The target was a PRC-barrel domain-containing protein from Cuniculiplasma.

Target sequence: MNYIAMTLKRLKKVSGKSIATSDGRIVGRIVDFITDEGTGSIMEILAVPAPGKIENLKKDMDGRYIIPYSIVRPGQDFLVVDAEKLRRLK

Starting nanobody, numbered sequentially: QVQLQESGGGLVQAGGSLRLSCVASGRTISFDAMVWFRQAPGKERKFVAAILLDIERYAESVKGRFTISRDNAKNTVHLQMNSLKPEDTAVYYCHSQELGGEASYWGKGTQVTVSS

Predicted structure:
């Protein structure tokens, strides 16, 4: 069992709110989301970071990752950030 | 074909309660962002409450009075509305926003009328 697979299994045991990249990197745990004030549409998901660095993700004042809703999709046991779309963020 | 069906609206006196339901068919909504909106006559549609997984957000005007919830086994989202006021009178719409933003779906709405 490789390190990434072991890490994902631990996140599954702790919370169903875990989020990881499609290429197997652990992002963190989902704690909130942001809506557009005008439309009420959900725009971003906020996650407390797991150890490690995820490129191209901004953090809020509390150190939580700000993850665009448009790059996230459901996985079997947790939410998944599309790694290709993540690489294309500015 | 995806359909959202709201129910539970009606006429109620101020201070009363109503429970709205939104049942989805044609897709499983467990991972969708589910949102309640409302539209009073002649007004723009306004955000009321949203739920993603078990994380809830509320418009300030309803915070403490309304509770959004989901029942994934029944593919249903609820809006419990307590301490209703005449200004809550509106058509209430259920909205499903697919994770990843690829598509969204609207219900046909249910009328809520709060009399003084």

All structures and binding effects here were computed, and none has been tested experimentally.

The first mutant, Ile55Met+Arg57Phe, changed the nanobody's CDR2. Ile55 lay along the target's Ile30–Phe33 strand, while Arg57 formed a salt bridge with Asp32 and met Phe33 through packing and a backbone hydrogen bond. Predicted binding was worse than that of the reference, the best design so far and here the starting one. No reliable pose emerged. Phenylalanine can make neither polar bond, a plausible cost, though methionine may have contributed.

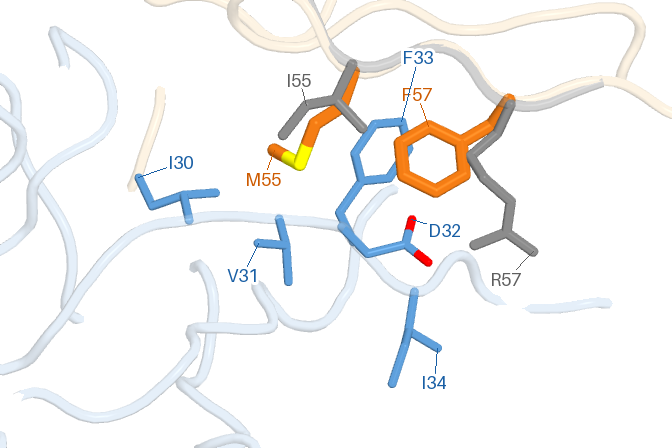
Ile55Met+Arg57Phe overlaid on the earlier pose beside target Ile30–Ile34, with old side chains gray, new ones orange and target residues blue. These views use one predicted model apiece and draw its polar contacts as dashes; the discussion ignores those that don't recur across predictions.

In Leu53Lys+Gln97Asp, CDR2's Leu53 had only grazed target Lys17, Ile30 and Leu79, whereas CDR3's Gln97 had touched and hydrogen-bonded to target Ile42 and Tyr69. Estimated affinity fell below the reference's, and the binder's placement became uncertain. Lysine may have been repelled by Lys17, or aspartate may have been costly to bury against Ile42.

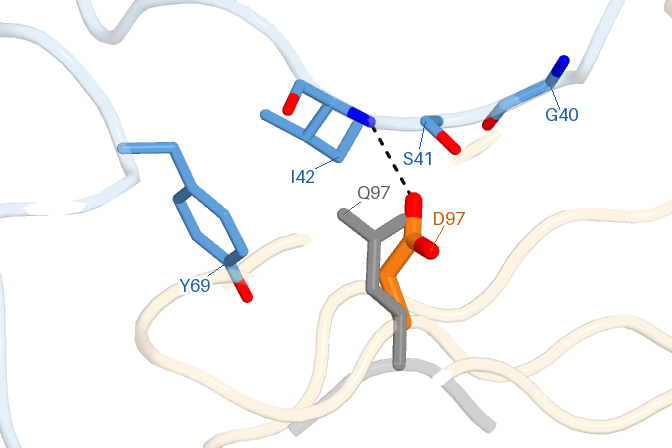
Gln97Asp near target Ser41, Ile42 and Tyr69.

Asp54Asn+Ile55Thr altered the CDR2 aspartate paired with target Lys17 and the isoleucine covering the Ile30–Phe33 strand. The pair was a predicted loss for binding, with no dependable model of the complex. Removing a charge and shrinking a hydrophobic side chain could each have loosened the loop's hold.

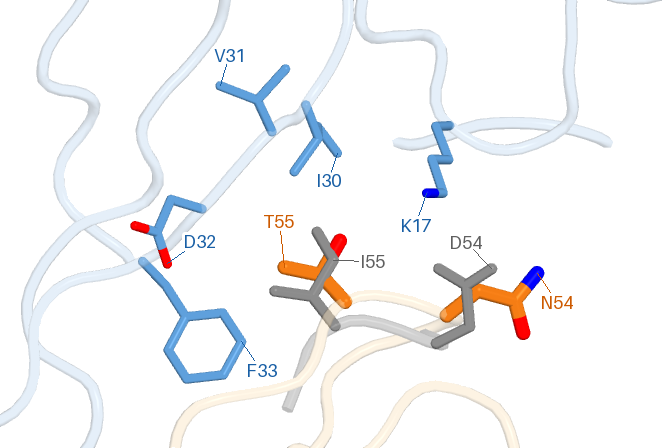
Asp54Asn+Ile55Thr beside target Lys17 and Ile30–Phe33.

Leu52Asn+Leu99Arg replaced two leucines. Leu52 in CDR2 touched target Phe33, Ile45 and Tyr69; Leu99 in CDR3 rested against Tyr69, Val72–Pro74 and Leu79, its backbone bonded to Tyr69. Computed binding was far worse than the reference's, and the pose was unresolved. Both mutations put polar groups on largely hydrophobic surfaces, and the arginine may also have clashed electrostatically with target Arg73.

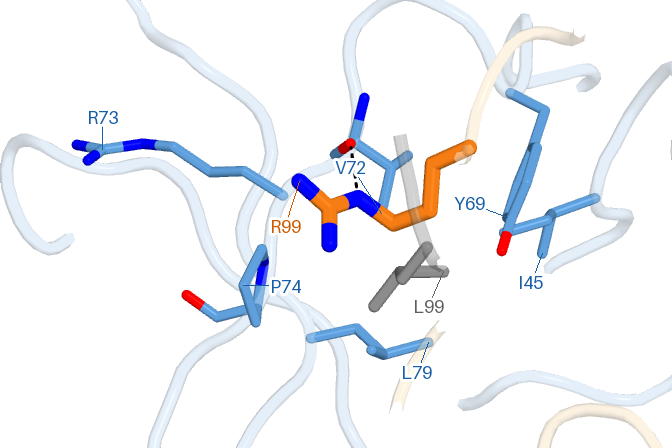
Leu99Arg among target Tyr69, Val72–Pro74 and Leu79.

Leu99Gln+Gly100Glu changed the same CDR3 leucine and the adjacent glycine, whose backbone hydrogen-bonded to those of target Tyr69 and Val72. Predicted affinity stood about level with the reference's, and the starting design was retained. Gln99 hydrogen-bonded to Tyr69 but packed only against it and Pro74. Glu100 kept the Val72 bond and formed a salt bridge with target Lys85, although it also approached the like-charged Asp82. The gains and costs may simply have cancelled.

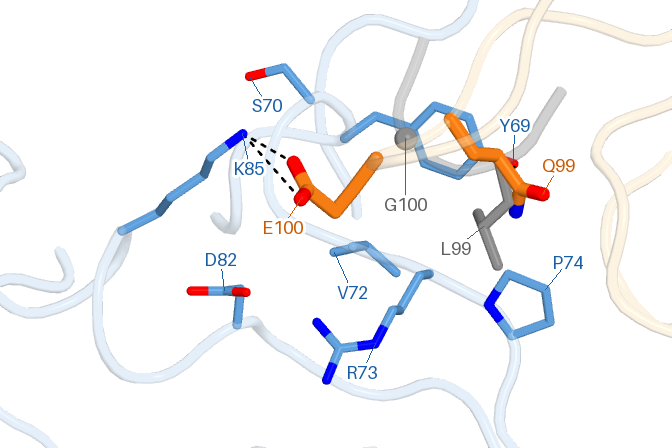
Leu99Gln+Gly100Glu with target Tyr69, Val72, Pro74, Asp82 and Lys85.

Asp54Arg+Gly100Asp changed the binder's partner for target Lys17 and the glycine bonded to Tyr69 and Val72. This was a large predicted loss, without a credible pose. Since an acid at position 100 had been tolerated in the previous mutant, I would suspect the positive charge now facing Lys17, though aspartate need not behave like glutamate.

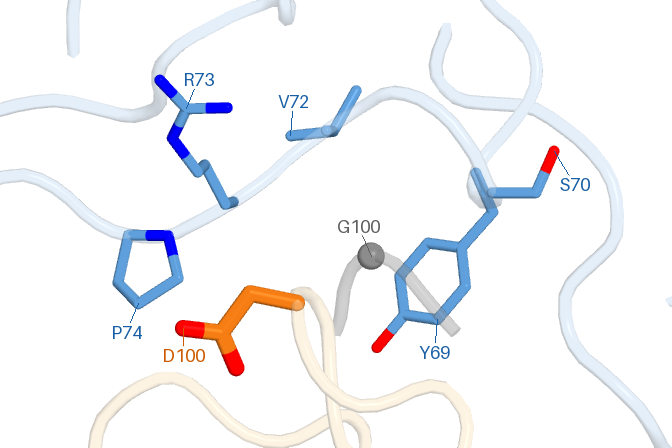
Gly100Asp near target Tyr69, Ser70 and Val72.

Ile55Arg+Arg57Asp returned to the CDR2 residues lying on the target's Ile30–Phe33 strand and pairing with its Asp32. Modelled binding was far worse than the reference's, and the binder could not be placed with confidence. Asp57 would presumably repel Asp32, while Arg55 brought charge to a site that had held a hydrocarbon.

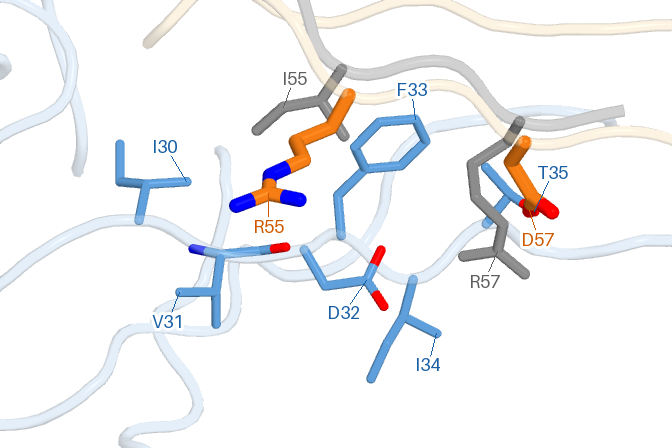
Ile55Arg+Arg57Asp along target Ile30–Thr35.

Leu53Lys+Gly100Ser changed the leucine at the edge of target Lys17 and the glycine bonded to Tyr69 and Val72. Expected affinity was below the reference's, again with no trustworthy pose. Both mutants carrying Lys53 had now fared poorly, consistent with repulsion from Lys17, although neither tested it alone.

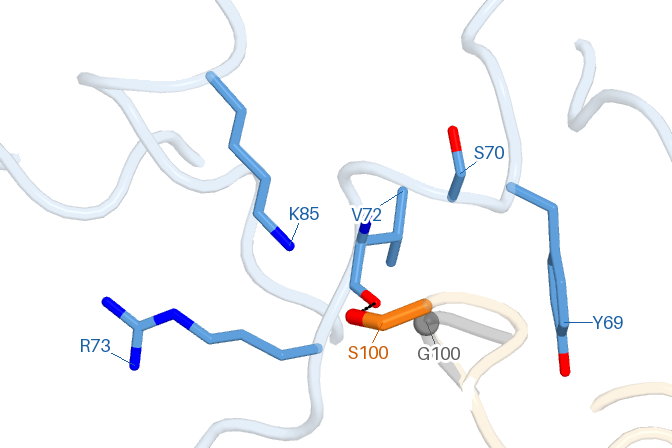
Gly100Ser near target Tyr69, Ser70 and Val72.

In Arg57Lys+Leu99Pro, the original arginine had engaged target Asp32 and Phe33, and the leucine Tyr69, Val72–Pro74 and Leu79. The combination was a large predicted gain and became the reference. Lys57 preserved the salt bridge, hydrogen bond and packing. Pro99 sat against Arg73, Pro74 and Leu79 but gave up Tyr69, as did binder Ala33 and Leu52, while binder Phe31 reached target Asp77 and Phe78. Proline may have stiffened CDR3 in a favorable shape, but the contacts alone did not explain the gain or apportion it between the mutations.

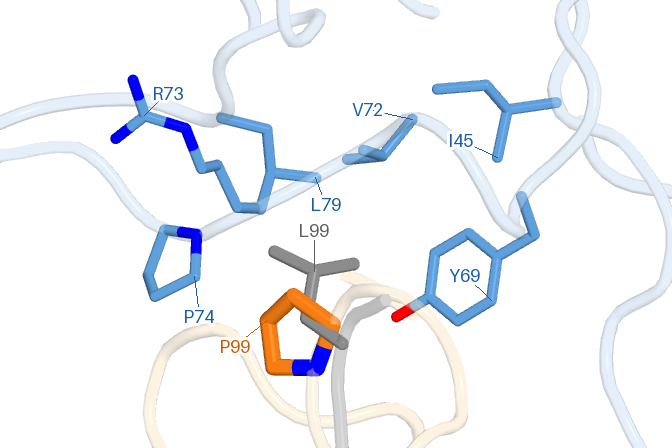
Leu99Pro among target Tyr69, Arg73, Pro74 and Leu79.

Ala33Ser+Gly100Leu, built on this new reference, changed a CDR1 alanine touching target Ile42 and the glycine still bonded to Val72. Predicted binding was far worse. Ser33 retained Ile42, and Leu100 kept the backbone bond while adding contacts with target Ile71–Arg73 and Lys85, but binder Pro99 lost Leu79. The bulky leucine may have displaced the loop, or the serine hydroxyl may have suited Ile42 poorly.

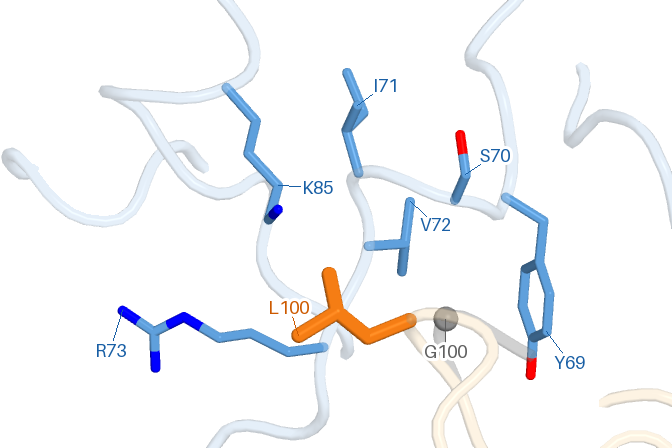
Gly100Leu beside target Ile71–Arg73 and Lys85.

Phe31Asn+Gly101Asn replaced the CDR1 ring lying against target Asp77, Phe78 and Leu79, and a CDR3 glycine that just brushed Tyr69. Computed affinity dropped below the reference's. Asn31 touched Pro74 and Leu79 and hydrogen-bonded to the Gly75 backbone, while Asn101 stayed peripheral. Binder Glu102 gained a salt bridge with target Lys85, but the new polar bonds apparently did not repay the lost packing of Phe31 and of binder Leu53, which left target Lys17 and Ile30.

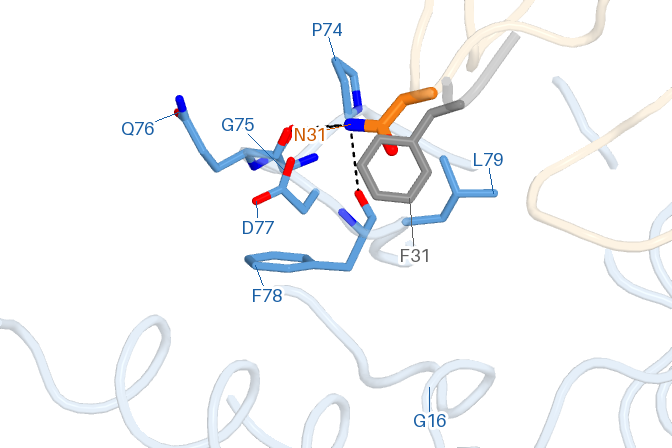
Phe31Asn beside the target's Pro74–Leu79 segment.

Gln97Ile+Ala103His lay within CDR3. Gln97 had been touching target Ser41 and Tyr69 and hydrogen-bonding to the Ile42 backbone; Ala103 had no persistent contact. The pair was a predicted gain and was carried forward as the reference. Ile97 traded those interactions for packing against Ile42, and His103 likewise made no lasting contact. A snug fit between the two isoleucines was a plausible cause, though an indirect effect of histidine could not be excluded.

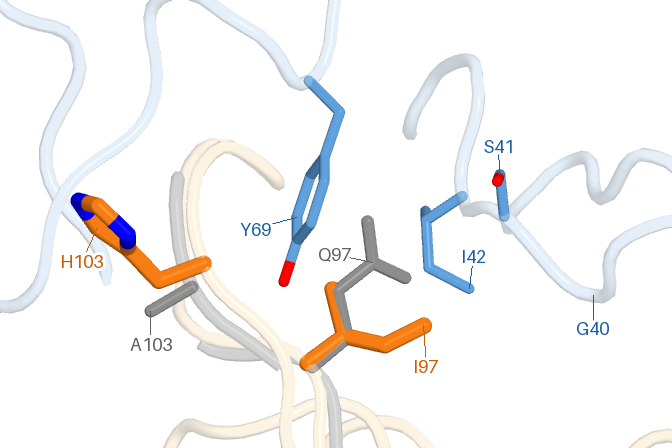
Gln97Ile+Ala103His, with target Gly40–Ile42 and Tyr69.

Ile97Leu+Pro99Ile exchanged the binder residues resting on target Ile42 and on Val72–Pro74 and Leu79. Modelled binding was far worse than the reference's. Both replacements reached Tyr69 and kept the earlier partners, yet binder Phe31 lost target Asp77 and Phe78, and binder Leu53 lost Ile30. Hydrophobicity alone seemed insufficient; side-chain shape or proline's rigidity may have helped seat the other loops.

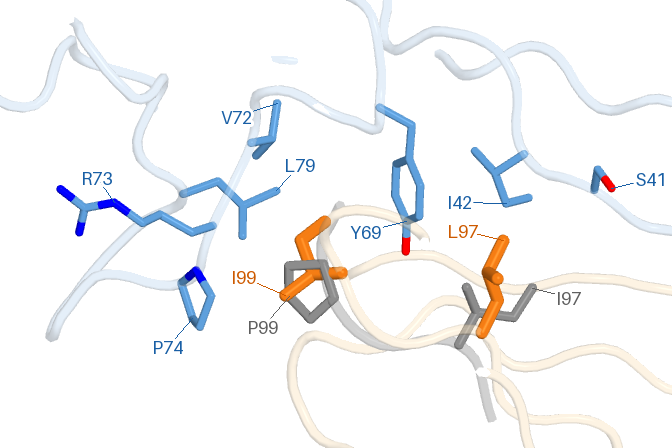
Ile97Leu+Pro99Ile with target Ile42, Tyr69, Val72–Pro74 and Leu79.

Phe31Glu+Ser104Gly changed the ring against target Asp77–Leu79 and a CDR3 serine with no stable target contact. Estimated affinity stood below the reference's. Glu31 touched only Pro74, and Gly104 made no steady contact either. Lost aromatic packing was the likeliest reason, perhaps compounded by an acid near Asp77.

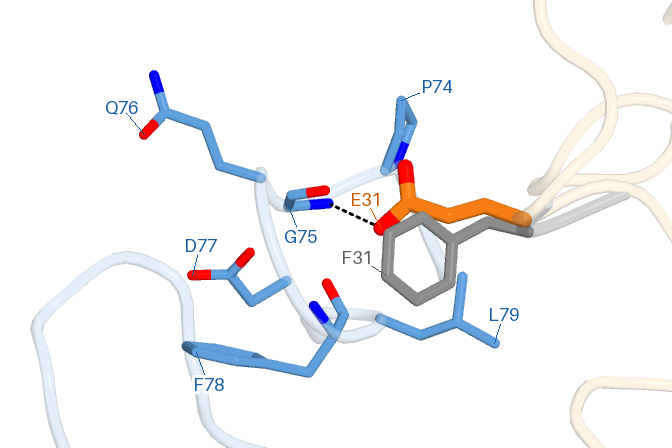
Phe31Glu beside target Pro74 and Asp77–Leu79.

Phe31Ile+Ile97Pro replaced that same ring and the isoleucine on target Ile42. It was a large predicted loss. Ile31 still covered Asp77–Leu79 and added Gln76, while Pro97 kept Ile42 and made a backbone hydrogen bond to Tyr69. However, binder Pro99 came away from target Arg73 and Leu79, suggesting that a second proline had distorted CDR3, although the missing ring could also have mattered.

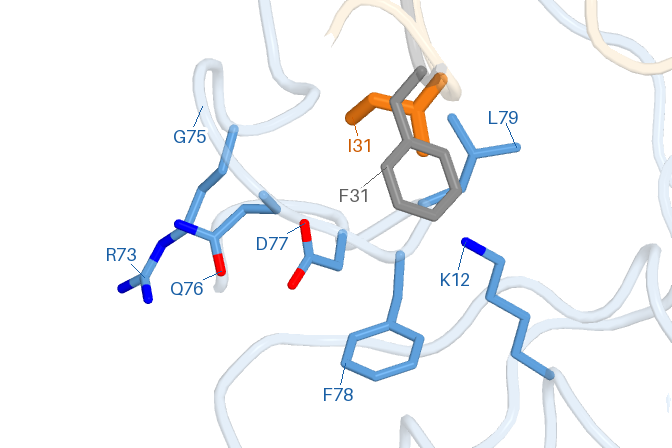
Phe31Ile beside target Gln76–Leu79.

Ala50Gly+Ile51Asn changed the start of CDR2, where Ala50 rested on target Phe33 and Ile51 scarcely reached it. Computed binding was far worse than the reference's. Both new residues only skimmed Phe33, and further along the loop Leu53 lost target Ile30 and Asp54 its salt bridge with Lys17. Removing the methyl group and an isoleucine that usually faces the nanobody core may have unsettled the whole loop.

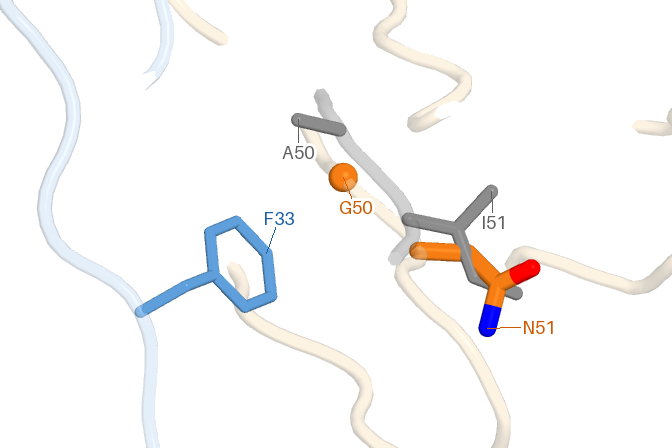
Ala50Gly+Ile51Asn beside target Phe33.

Leu53Pro+Asp54Glu altered the CDR2 leucine, by now seated against target Gly16, Lys17 and Ile30, and the aspartate paired with Lys17. Predicted affinity stood far below the reference's. Pro53 touched Leu79 instead, and Glu54 paired with target Lys12. Binder Ile55 also lost target Asp32, and framework Phe37 lost target Thr39. Proline's constraint or glutamate's extra length probably shifted the loop, and keeping the charge was not enough.

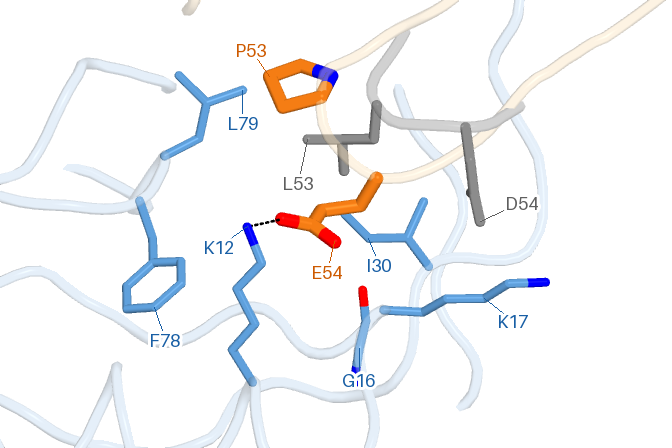
Leu53Pro+Asp54Glu with target Lys12, Gly16, Lys17, Ile30 and Leu79.

The best design overall carried Arg57Lys+Gln97Ile+Leu99Pro+Ala103His. It had a confidently modelled interface and was predicted to bind far better than the starting nanobody.

Final sequence: QVQLQESGGGLVQAGGSLRLSCVASGRTISFDAMVWFRQAPGKERKFVAAILLDIEKYAESVKGRFTISRDNAKNTVHLQMNSLKPEDTAVYYCHSIEPGGEHSYWGKGTQVTVSS

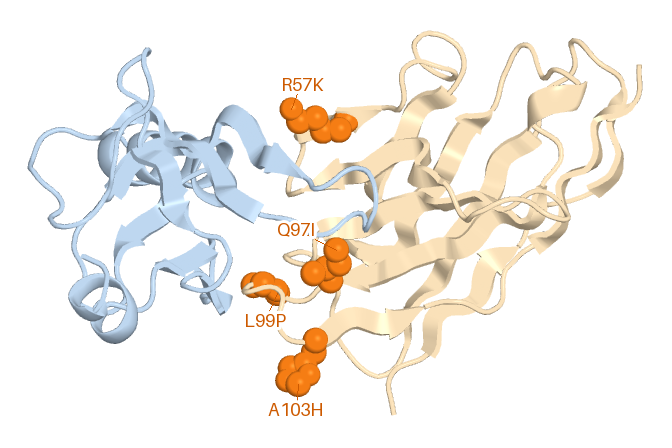
The final complex, with the target pale blue, the binder pale orange and side chains that differ from the start as orange spheres.

Because mutations always came in pairs, preferences at single positions remain inferences. In CDR2, the predictions favored hydrophobic packing flanked by matched charges: Ala50 and Leu52 on target Phe33, Leu53 and Ile55 around target Ile30, a short acid at 54 for target Lys17, and a positive residue at 57, lysine in the best design, for target Asp32. Elsewhere they favored an aromatic ring at 31 against target Asp77–Leu79, Ala33 and Ile97 against target Ile42, and proline at 99 against target Val72–Pro74 and Leu79. Glycine sufficed at 100 for the backbone bond to target Val72, though glutamate was tolerated alongside Gln99. Framework Phe37, never varied, covered target Thr39 and Gly40.

The predictions argued against positive charge near target Lys17, loss of the charge facing Asp32, polar replacements for the hydrophobic residues of CDR2 or for Phe31, and proline at 53 or 97. They also gave little reason to chase extra contacts, notably with target Tyr69, since mutants that gained them often loosened the packing elsewhere.